# Substitutions in a minibinder against a DUF1579 protein

The target is a DUF1579 domain-containing protein from Sphingomonadaceae.

Target sequence: MARRSHAFVAALLLIPATTQAAEPGTVAIPKAVLALEGCWLGRGSVMGKPVTLTIRAQPVALDAMLALDVESSALADANDRYAAHLIFGGTDKPHPITGFWADSFGGAFTAVGEGESRPDGFDIGYAYPDATFVNRWRIDGAQLTWEIVARDGANAEKAFASYTLRRTTCTPA

Starting binder sequence: MEVSDEEYEELLEEFKEELEELLEELEERGVGLFTVAGVYRALMMIFIMNRDSGGKPAFDLIEEIAEAPNEDEMLAILEEVA

The two are predicted to dock like this:
């Protein structure tokens, strides 16, 4: 009488500790930032002098970041021009909003920003040890306001620029 | 030779006054708005980045920019200090 012995396989329960980095394109642009998407035309003041400007904002980097092309001219002299390329994004946390500022003054004056969402827009500061250039972006339907102040270590603020823009149709590149 | 916090704050106020005078002078000379705005931003950044020396490089640049004969030379000066 042959008897079979079956060795039962003891299941080794290895619970893998899986840590996964976020996949490219899985971190969304914050809603407060994405509200800038599209094209805008407006006027403002830089250091008390009137300007005109346009903004074109579109998703880049697999829809993880929003890029803005800002072009501006002095109202008094259309050949007195300024351009900036701003990039904003978020993280997989409620904050911060991160940003990069590059402009027509060249690569030596690029800046990294950190900010947060607000009910009707977002704030982002470009900080140095003793001063912050605080940008306030506010969107109300088809109207956009953008304010820039220099904030010192005592939280005193000096106005630098202020803009009011309205949505417009994007022109093909 | 590092400056104290109290001395730094005094130098920052002094620098802001000198910078404002420079910007008014540039405007009187007919310097374009965005060049004036660029000078303001760049010199403020350079001052703050040089806290340990009381912003001396930024004070020196006020003098150099004031002596520049035109906007192209002002912008070239700013590009060099990066």
């Amino acid at each position: 009488m042959a008897r079979r012995s079956h060795a039962f396989v003891a299941a080794l329960l290895l619970i893998p500790a899986t840590t996964q980095a976020a996949e490219p394109g899985t971190v969304a642009i914050p809603k407060a930032v994405l509200a800038l998407e599209g094209c805008w035309l407006g006027r403002g003041s830089v250091m008390g002098k009137p300007v005109t400007l346009t903004i074109r904002a579109q998703p880049v980097a697999l829809d993880a970041m929003l890029a803005l092309d800002v072009e501006s001219s002095a109202l008094a002299d259309a050949n007195d021009r300024y351009a900036a390329h701003l990039i904003f994004g978020g993280t997989d946390k409620p904050h911060p909003i991160t940003g990069f500022w590059a402009d027509s003054f060249g690569g030596a004056f690029t800046a990294v920003g950190e900010g947060e969402s607000r009910p009707d827009g977002f704030d982002i500061g470009y900080a140095y040890p003793d001063a912050t250039f605080v940008n306030r972006w506010r969107i109300d339907g088809a109207q956009l306001t953008w304010e820039i102040v220099a904030r010192d270590g005592a939280n005193a603020e000096k106005a630098f620029a202020s803009y009011t823009l309205r949505r417009t149709t994007c022109t093909p590149a | 030779m590092e400056v104290s916090d109290e001395e730094y704050e005094e130098l920052l106020e002094e620098f802001k006054e000198e910078l404002e005078e420079l910007l008014e002078e540039l405007e009187e000379r007919g310097v374009g708005l965005f060049t004036v705005a660029g000078v303001y931003r760049a010199l403020m950044m350079i001052f703050i980045m040089n806290r340990d020396s009381g912003g001396k490089p930024a004070f020196d640049l006020i003098e150099e920019i004031a002596e520049a004969p035109n906007e192209d030379e002002m912008l070239a000066i700013l590009e060099e200090v990066a």

All structures and binding effects described here are computed predictions, not measurements.

## Step 1: Lys16Phe

Lys16Phe, in the binder's first helix, is predicted to leave binding about unchanged. The lysine has no lasting contact with the target, whereas the phenylalanine rests against target Lys158. Elsewhere, binder Met44 reaches target Ala150 and binder Ile48 leaves target Pro129. These gains and losses may simply cancel, and the starting design remains the running best.

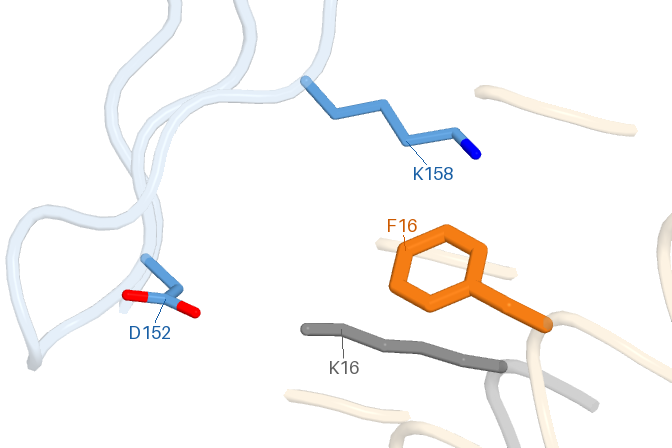
Lys16Phe near target Asp152 and Lys158, with the old side chain in gray, the new one in orange and target residues in blue. Dashes in these pictures mark polar contacts in a single prediction; the text goes by what most predictions agree on, which may be fewer bonds.

## Step 2: Leu33Ile

With Leu33Ile, in the second helix, the binder is about as likely to bind as before, by the model. Leucine lies against target Val46, Lys49 and Ala74. Of these, isoleucine keeps only Lys49, but the backbone hydrogen bond to target Asp80 survives. The exact shape of this side chain seems to matter little, and leucine stays.

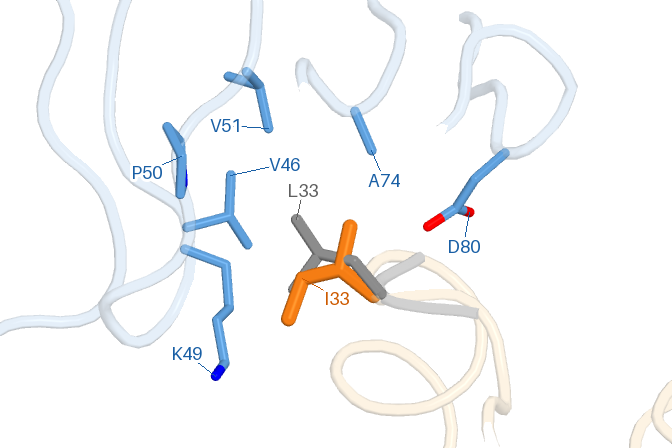
Leu33Ile beside target Val46, Lys49, Ala74 and Asp80.

## Step 3: Phe34Gly

Phe34Gly, the next position along, is predicted to diminish binding sharply. The phenylalanine nestles among target Val51, Ser72, Ser73, Asp80, Arg81 and Tyr82, mostly strand residues, while its backbone hydrogen-bonds to Asp80. With glycine, the model cannot place the binder reliably. Removing the ring probably takes away an anchor, and glycine may also loosen the helix. The substitution is dropped.

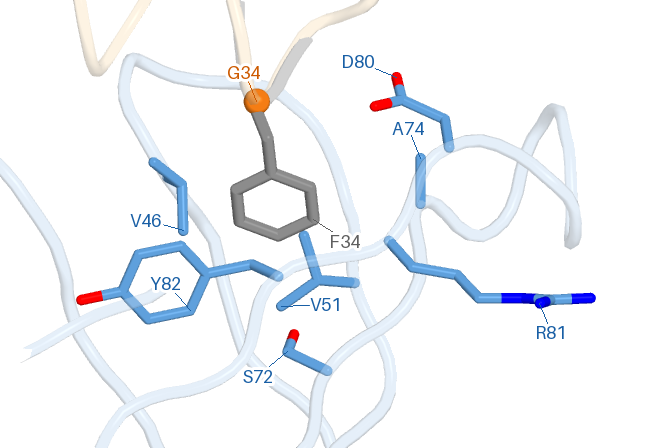
Phe34Gly, with the variant laid onto the earlier design's pose, near target Val51, Ser72, Asp80 and Tyr82.

## Step 4: Ile48Glu

Ile48Glu, further along the second helix, is predicted to boost binding greatly. Isoleucine contacts target Tyr128, Pro129 and Asp130, and glutamate keeps the last two. Binder Arg41 also rearranges, trading its salt bridge with target Asp103 for one with Asp130 and settling against target Phe109 and Phe160.

An acid beside an aspartate is not an obvious improvement, so the benefit may be indirect, perhaps through the repositioned arginine. The Glu48 design becomes the running best.

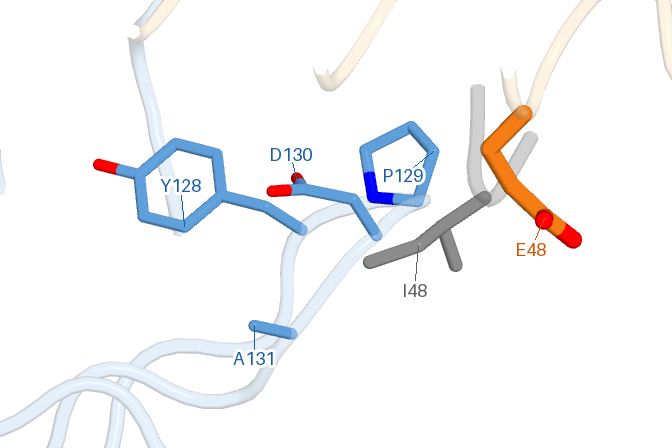
Ile48Glu beside target Tyr128, Pro129 and Asp130.

## Step 5: Glu48Ser

The Glu48Ser variant is predicted to bind much more weakly than the running best. Serine only grazes the target stretch from Tyr128 to Ala131. Binder Arg41 returns to target Asp103, giving up Asp130, Phe109 and Phe160. Polarity alone is evidently not enough at position 48: glutamate's reach, its charge or both seem to count, and it is retained.

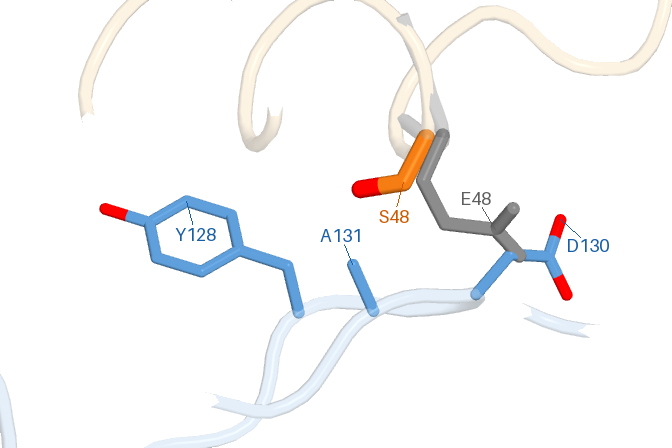
Glu48Ser, with the old binder laid onto the new pose, near target Tyr128, Asp130 and Ala131.

## Step 6: Phe34Met

Phe34Met is predicted to destabilize the complex substantially. Methionine touches the same target residues as phenylalanine and keeps the backbone bond to Asp80, yet the binder sits differently, and its Arg41 and Met44 both lose target Asp130. A flexible chain probably cannot brace this site as a flat, rigid ring does, even with the same neighbors. Phe34 stays.

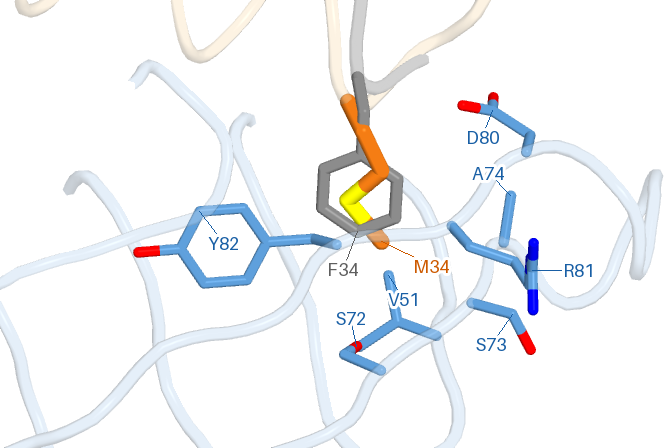
Phe34Met among target Val51, Ser72, Ser73, Asp80, Arg81 and Tyr82.

## Step 7: Tyr40Phe

Tyr40Phe, in the second helix, makes the design far less likely to bind, by the model. Tyrosine lies against target Met47 and Phe160. Without the hydroxyl, the ring keeps Phe160 but exchanges Met47 for Phe133, and binder Arg41 again switches from target Asp130 to Asp103. No hydrogen bond from the hydroxyl is evident, so the contacts do not fully explain so large a loss. Tyrosine is kept.

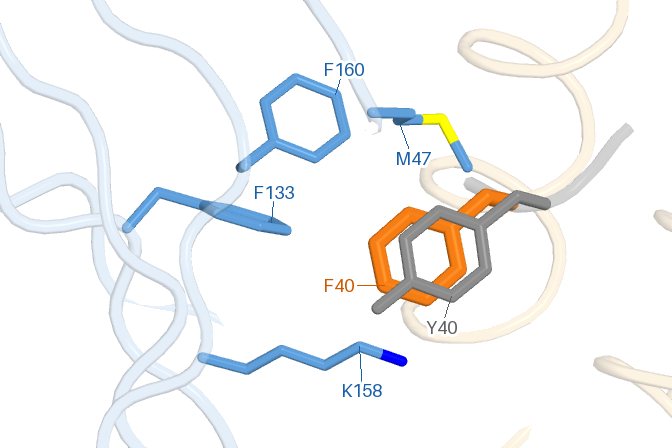
Tyr40Phe near target Met47, Phe133 and Phe160.

## Step 8: Phe34His

Phe34His is predicted to weaken binding severely. In place of phenylalanine's fit between target Val51 and Tyr82, the model finds no dependable arrangement of the complex. Histidine is aromatic, but smaller and more polar. Taken with glycine and methionine, it suggests that the site needs a ring that is both large and nonpolar. The running best is unchanged.

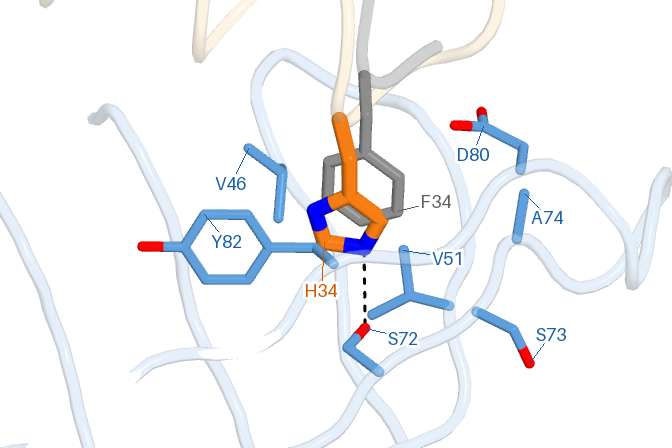
Phe34His near target Val51, Ser72, Asp80 and Tyr82.

## Step 9: Ala42Asn

A large drop in binding is predicted for Ala42Asn, also in the second helix. Alanine just brushes target Phe109, while asparagine presses against both Phe105 and Phe109. Binder Arg41 loses target Phe109, Asp130 and Phe160 and reverts to Asp103. A polar amide is probably a poor partner for these aromatic loop residues, and asparagine also favors helices less than alanine does. Ala42 remains.

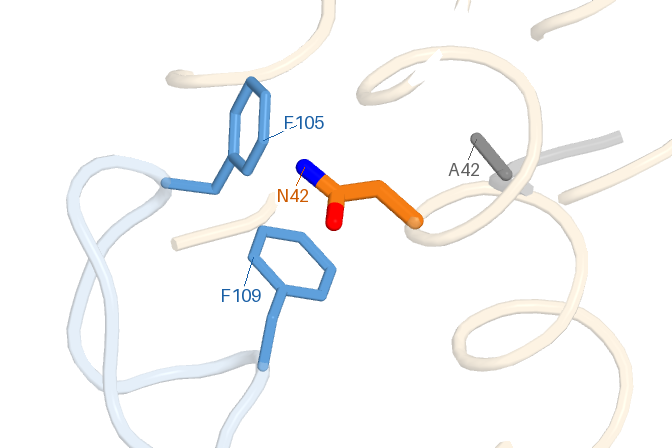
Ala42Asn beside target Phe105 and Phe109.

## Step 10: Ala37Phe

Ala37Phe is predicted to destabilize the complex markedly. This second-helix alanine makes only glancing contact with target Met47 and Phe105, whereas the ring engages both, along with Tyr82 and Phe160. Binder Arg41 pulls away from target Asp130, Phe133 and Phe160 and bonds instead with Asp103, Tyr128 and the Phe109 backbone. The surroundings suit a hydrophobic group, but this one may be too bulky for the helix to seat properly. It is not carried forward.

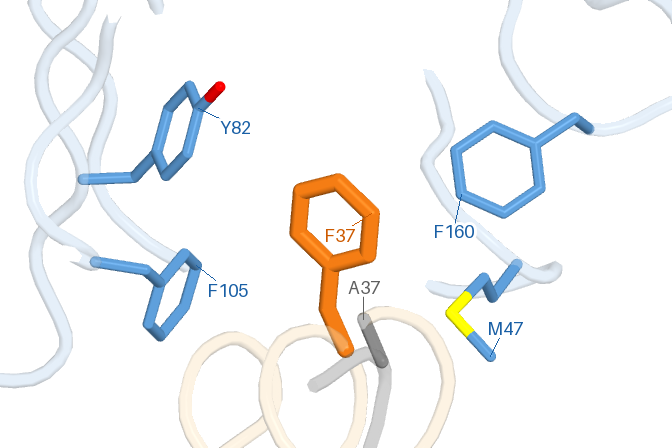
Ala37Phe among target Met47, Tyr82, Phe105 and Phe160.

## Step 11: Leu33Ile

Leu33Ile, now made in the Glu48 design, has no appreciable effect on predicted binding. Both side chains lie against target Lys49 and Ala74, and the backbone bond to Asp80 holds with either. As in step 2, the two isomers appear interchangeable, so the running best keeps leucine.

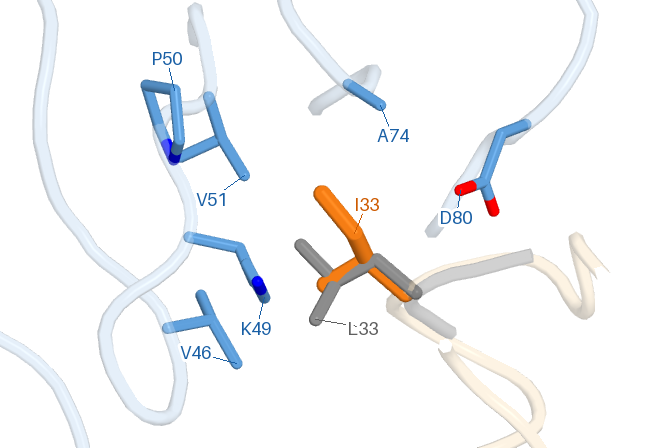
Leu33Ile near target Lys49, Ala74 and Asp80.

## Step 12: Gly38Phe

The Gly38Phe variant is predicted to bind more tightly. Glycine, in the second helix, hardly reaches target Phe105, but the new ring lies against both Phe105 and Phe109. It plausibly fills an empty space with aromatic surface and may steady the helix too.

The binder also repositions. In its first helix, Tyr8 hydrogen-bonds to the backbone of target Gly153, and Leu12 meets target Asp152. Binder Phe34 loses its backbone bond to target Asp80, and binder Arg41 loses target Phe109 and Asp130, so the Asp130 salt bridge is not essential to a better prediction. This design, carrying Ile48Glu/Gly38Phe, becomes the running best.

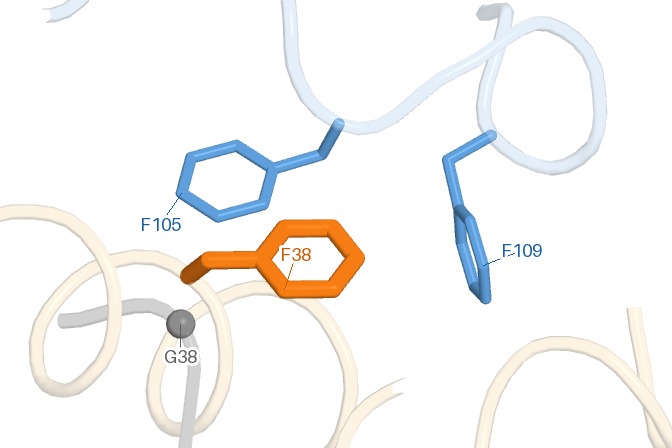
Gly38Phe beside target Phe105 and Phe109.

## Step 13: Ala37Leu

Ala37Leu is predicted to diminish binding considerably. In the running best, alanine already fits against target Met47 and Phe160. Leucine adds Phe105, but the binder moves, and its Tyr8 and Leu12 lose target Gly153 and Asp152. Binder Phe34 regains its bond to target Asp80, which does not make up the difference. As with phenylalanine in step 10, the likely problem is too much bulk, and alanine stays.

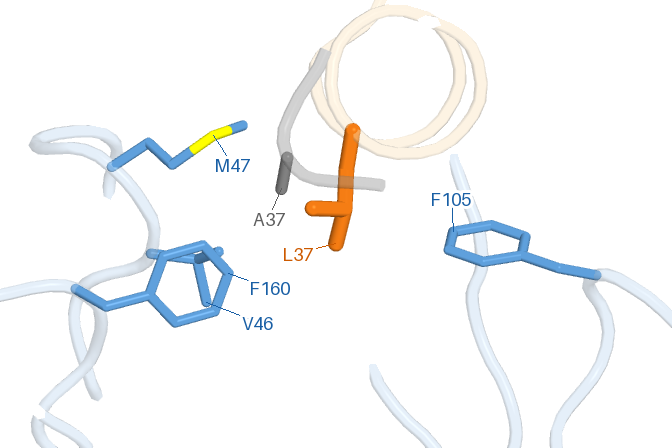
Ala37Leu near target Met47, Phe105 and Phe160.

## Step 14: Arg41His

By the model, Arg41His leaves the design much less likely to bind. Arginine, in the middle of the second helix, forms a salt bridge with target Asp103 and lies along Phe133 and Phe160. Histidine touches Tyr128 and Phe133 but loses the bridge and Phe160, while binder Lys16 and Glu48 come away from target Asp152. Shorter and mostly uncharged, histidine probably cannot reach past the rings to pair with the acid. Arg41 is retained.

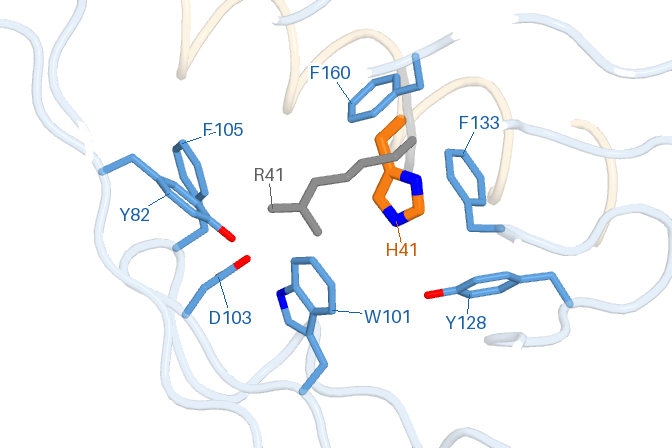
Arg41His among target Asp103, Tyr128, Phe133 and Phe160.

## Step 15: Leu75Tyr

Leu75Tyr, in the fourth helix, is predicted to destabilize the complex strongly. Leucine sits against target Phe105, which tyrosine only skims. The binder changes position, and its Tyr8 and Leu12 lose their hold on target Gly153 and Asp152. The larger, stiffer side chain may not fit where leucine does, and the substitution is discarded.

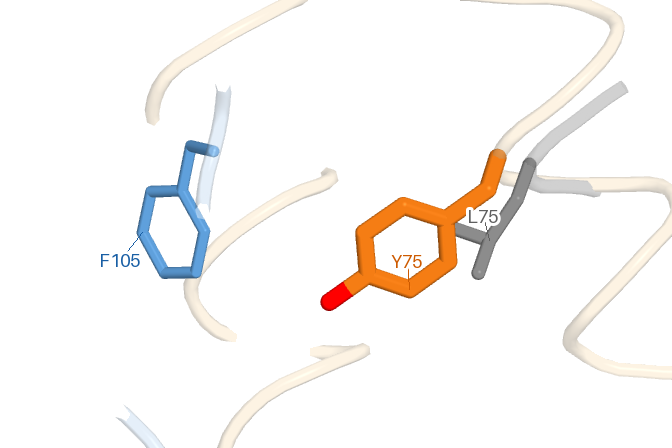
Leu75Tyr, with the old binder laid onto the new pose, beside target Phe105.

## Step 16: Leu75Phe

The Leu75Phe variant is predicted to bind more weakly, though the loss is smaller than with tyrosine. The ring preserves contact with target Phe105, and binder Glu9 reaches target Ala154. However, binder Tyr8 loses its hydrogen bond to target Gly153, binder Lys16 its contact with target Asp152, and binder Arg41 its contact with target Phe160. Both rings appear to fit less well than leucine, with tyrosine's hydroxyl perhaps adding to the cost. Leu75 stays.

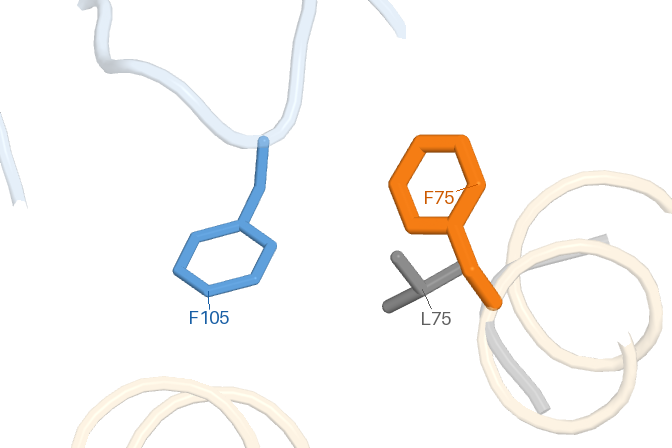
Leu75Phe beside target Phe105.

## The final design

The best design overall comes from step 12 and carries Gly38Phe/Ile48Glu. It is predicted to bind far more tightly than the starting design, and the model is confident of its interface.

Final binder sequence: MEVSDEEYEELLEEFKEELEELLEELEERGVGLFTVAFVYRALMMIFEMNRDSGGKPAFDLIEEIAEAPNEDEMLAILEEVA

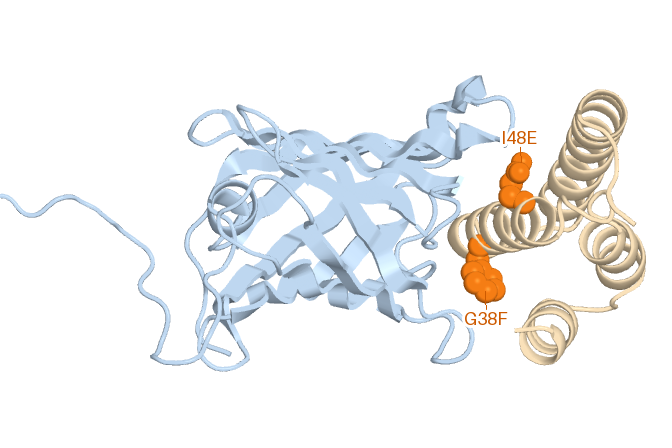
The final complex, with the target in pale blue, the binder in pale orange and the side chains of Gly38Phe/Ile48Glu as orange spheres.

## What this target wants from a binder

The predictions favor an interface carried by the binder's second helix. They call for a large nonpolar ring at position 34, against target Val51 and Tyr82, and favor another at 38, against target Phe105 and Phe109. Position 40 prefers tyrosine to phenylalanine, and 41 suits a long, positively charged arginine that can reach a target aspartate. At 48, glutamate outperforms isoleucine and serine; in the final design it meets target Asp152 and hydrogen-bonds to the Gly153 backbone. Position 33 accepts leucine or isoleucine.

On the flanks, binder Tyr8, Leu12 and Lys16 engage target Asp152 and Gly153, binder Glu27 pairs with target Lys49, and leucine at 75 suits target Phe105.

The predictions disfavor glycine, methionine or histidine at 34, bulk at 37, histidine at 41, asparagine at 42 and aromatic rings at 75. Extra contacts alone are a poor guide: a larger side chain is favored where there appears to be room, as at 38, but not where alanine already fits, as at 37.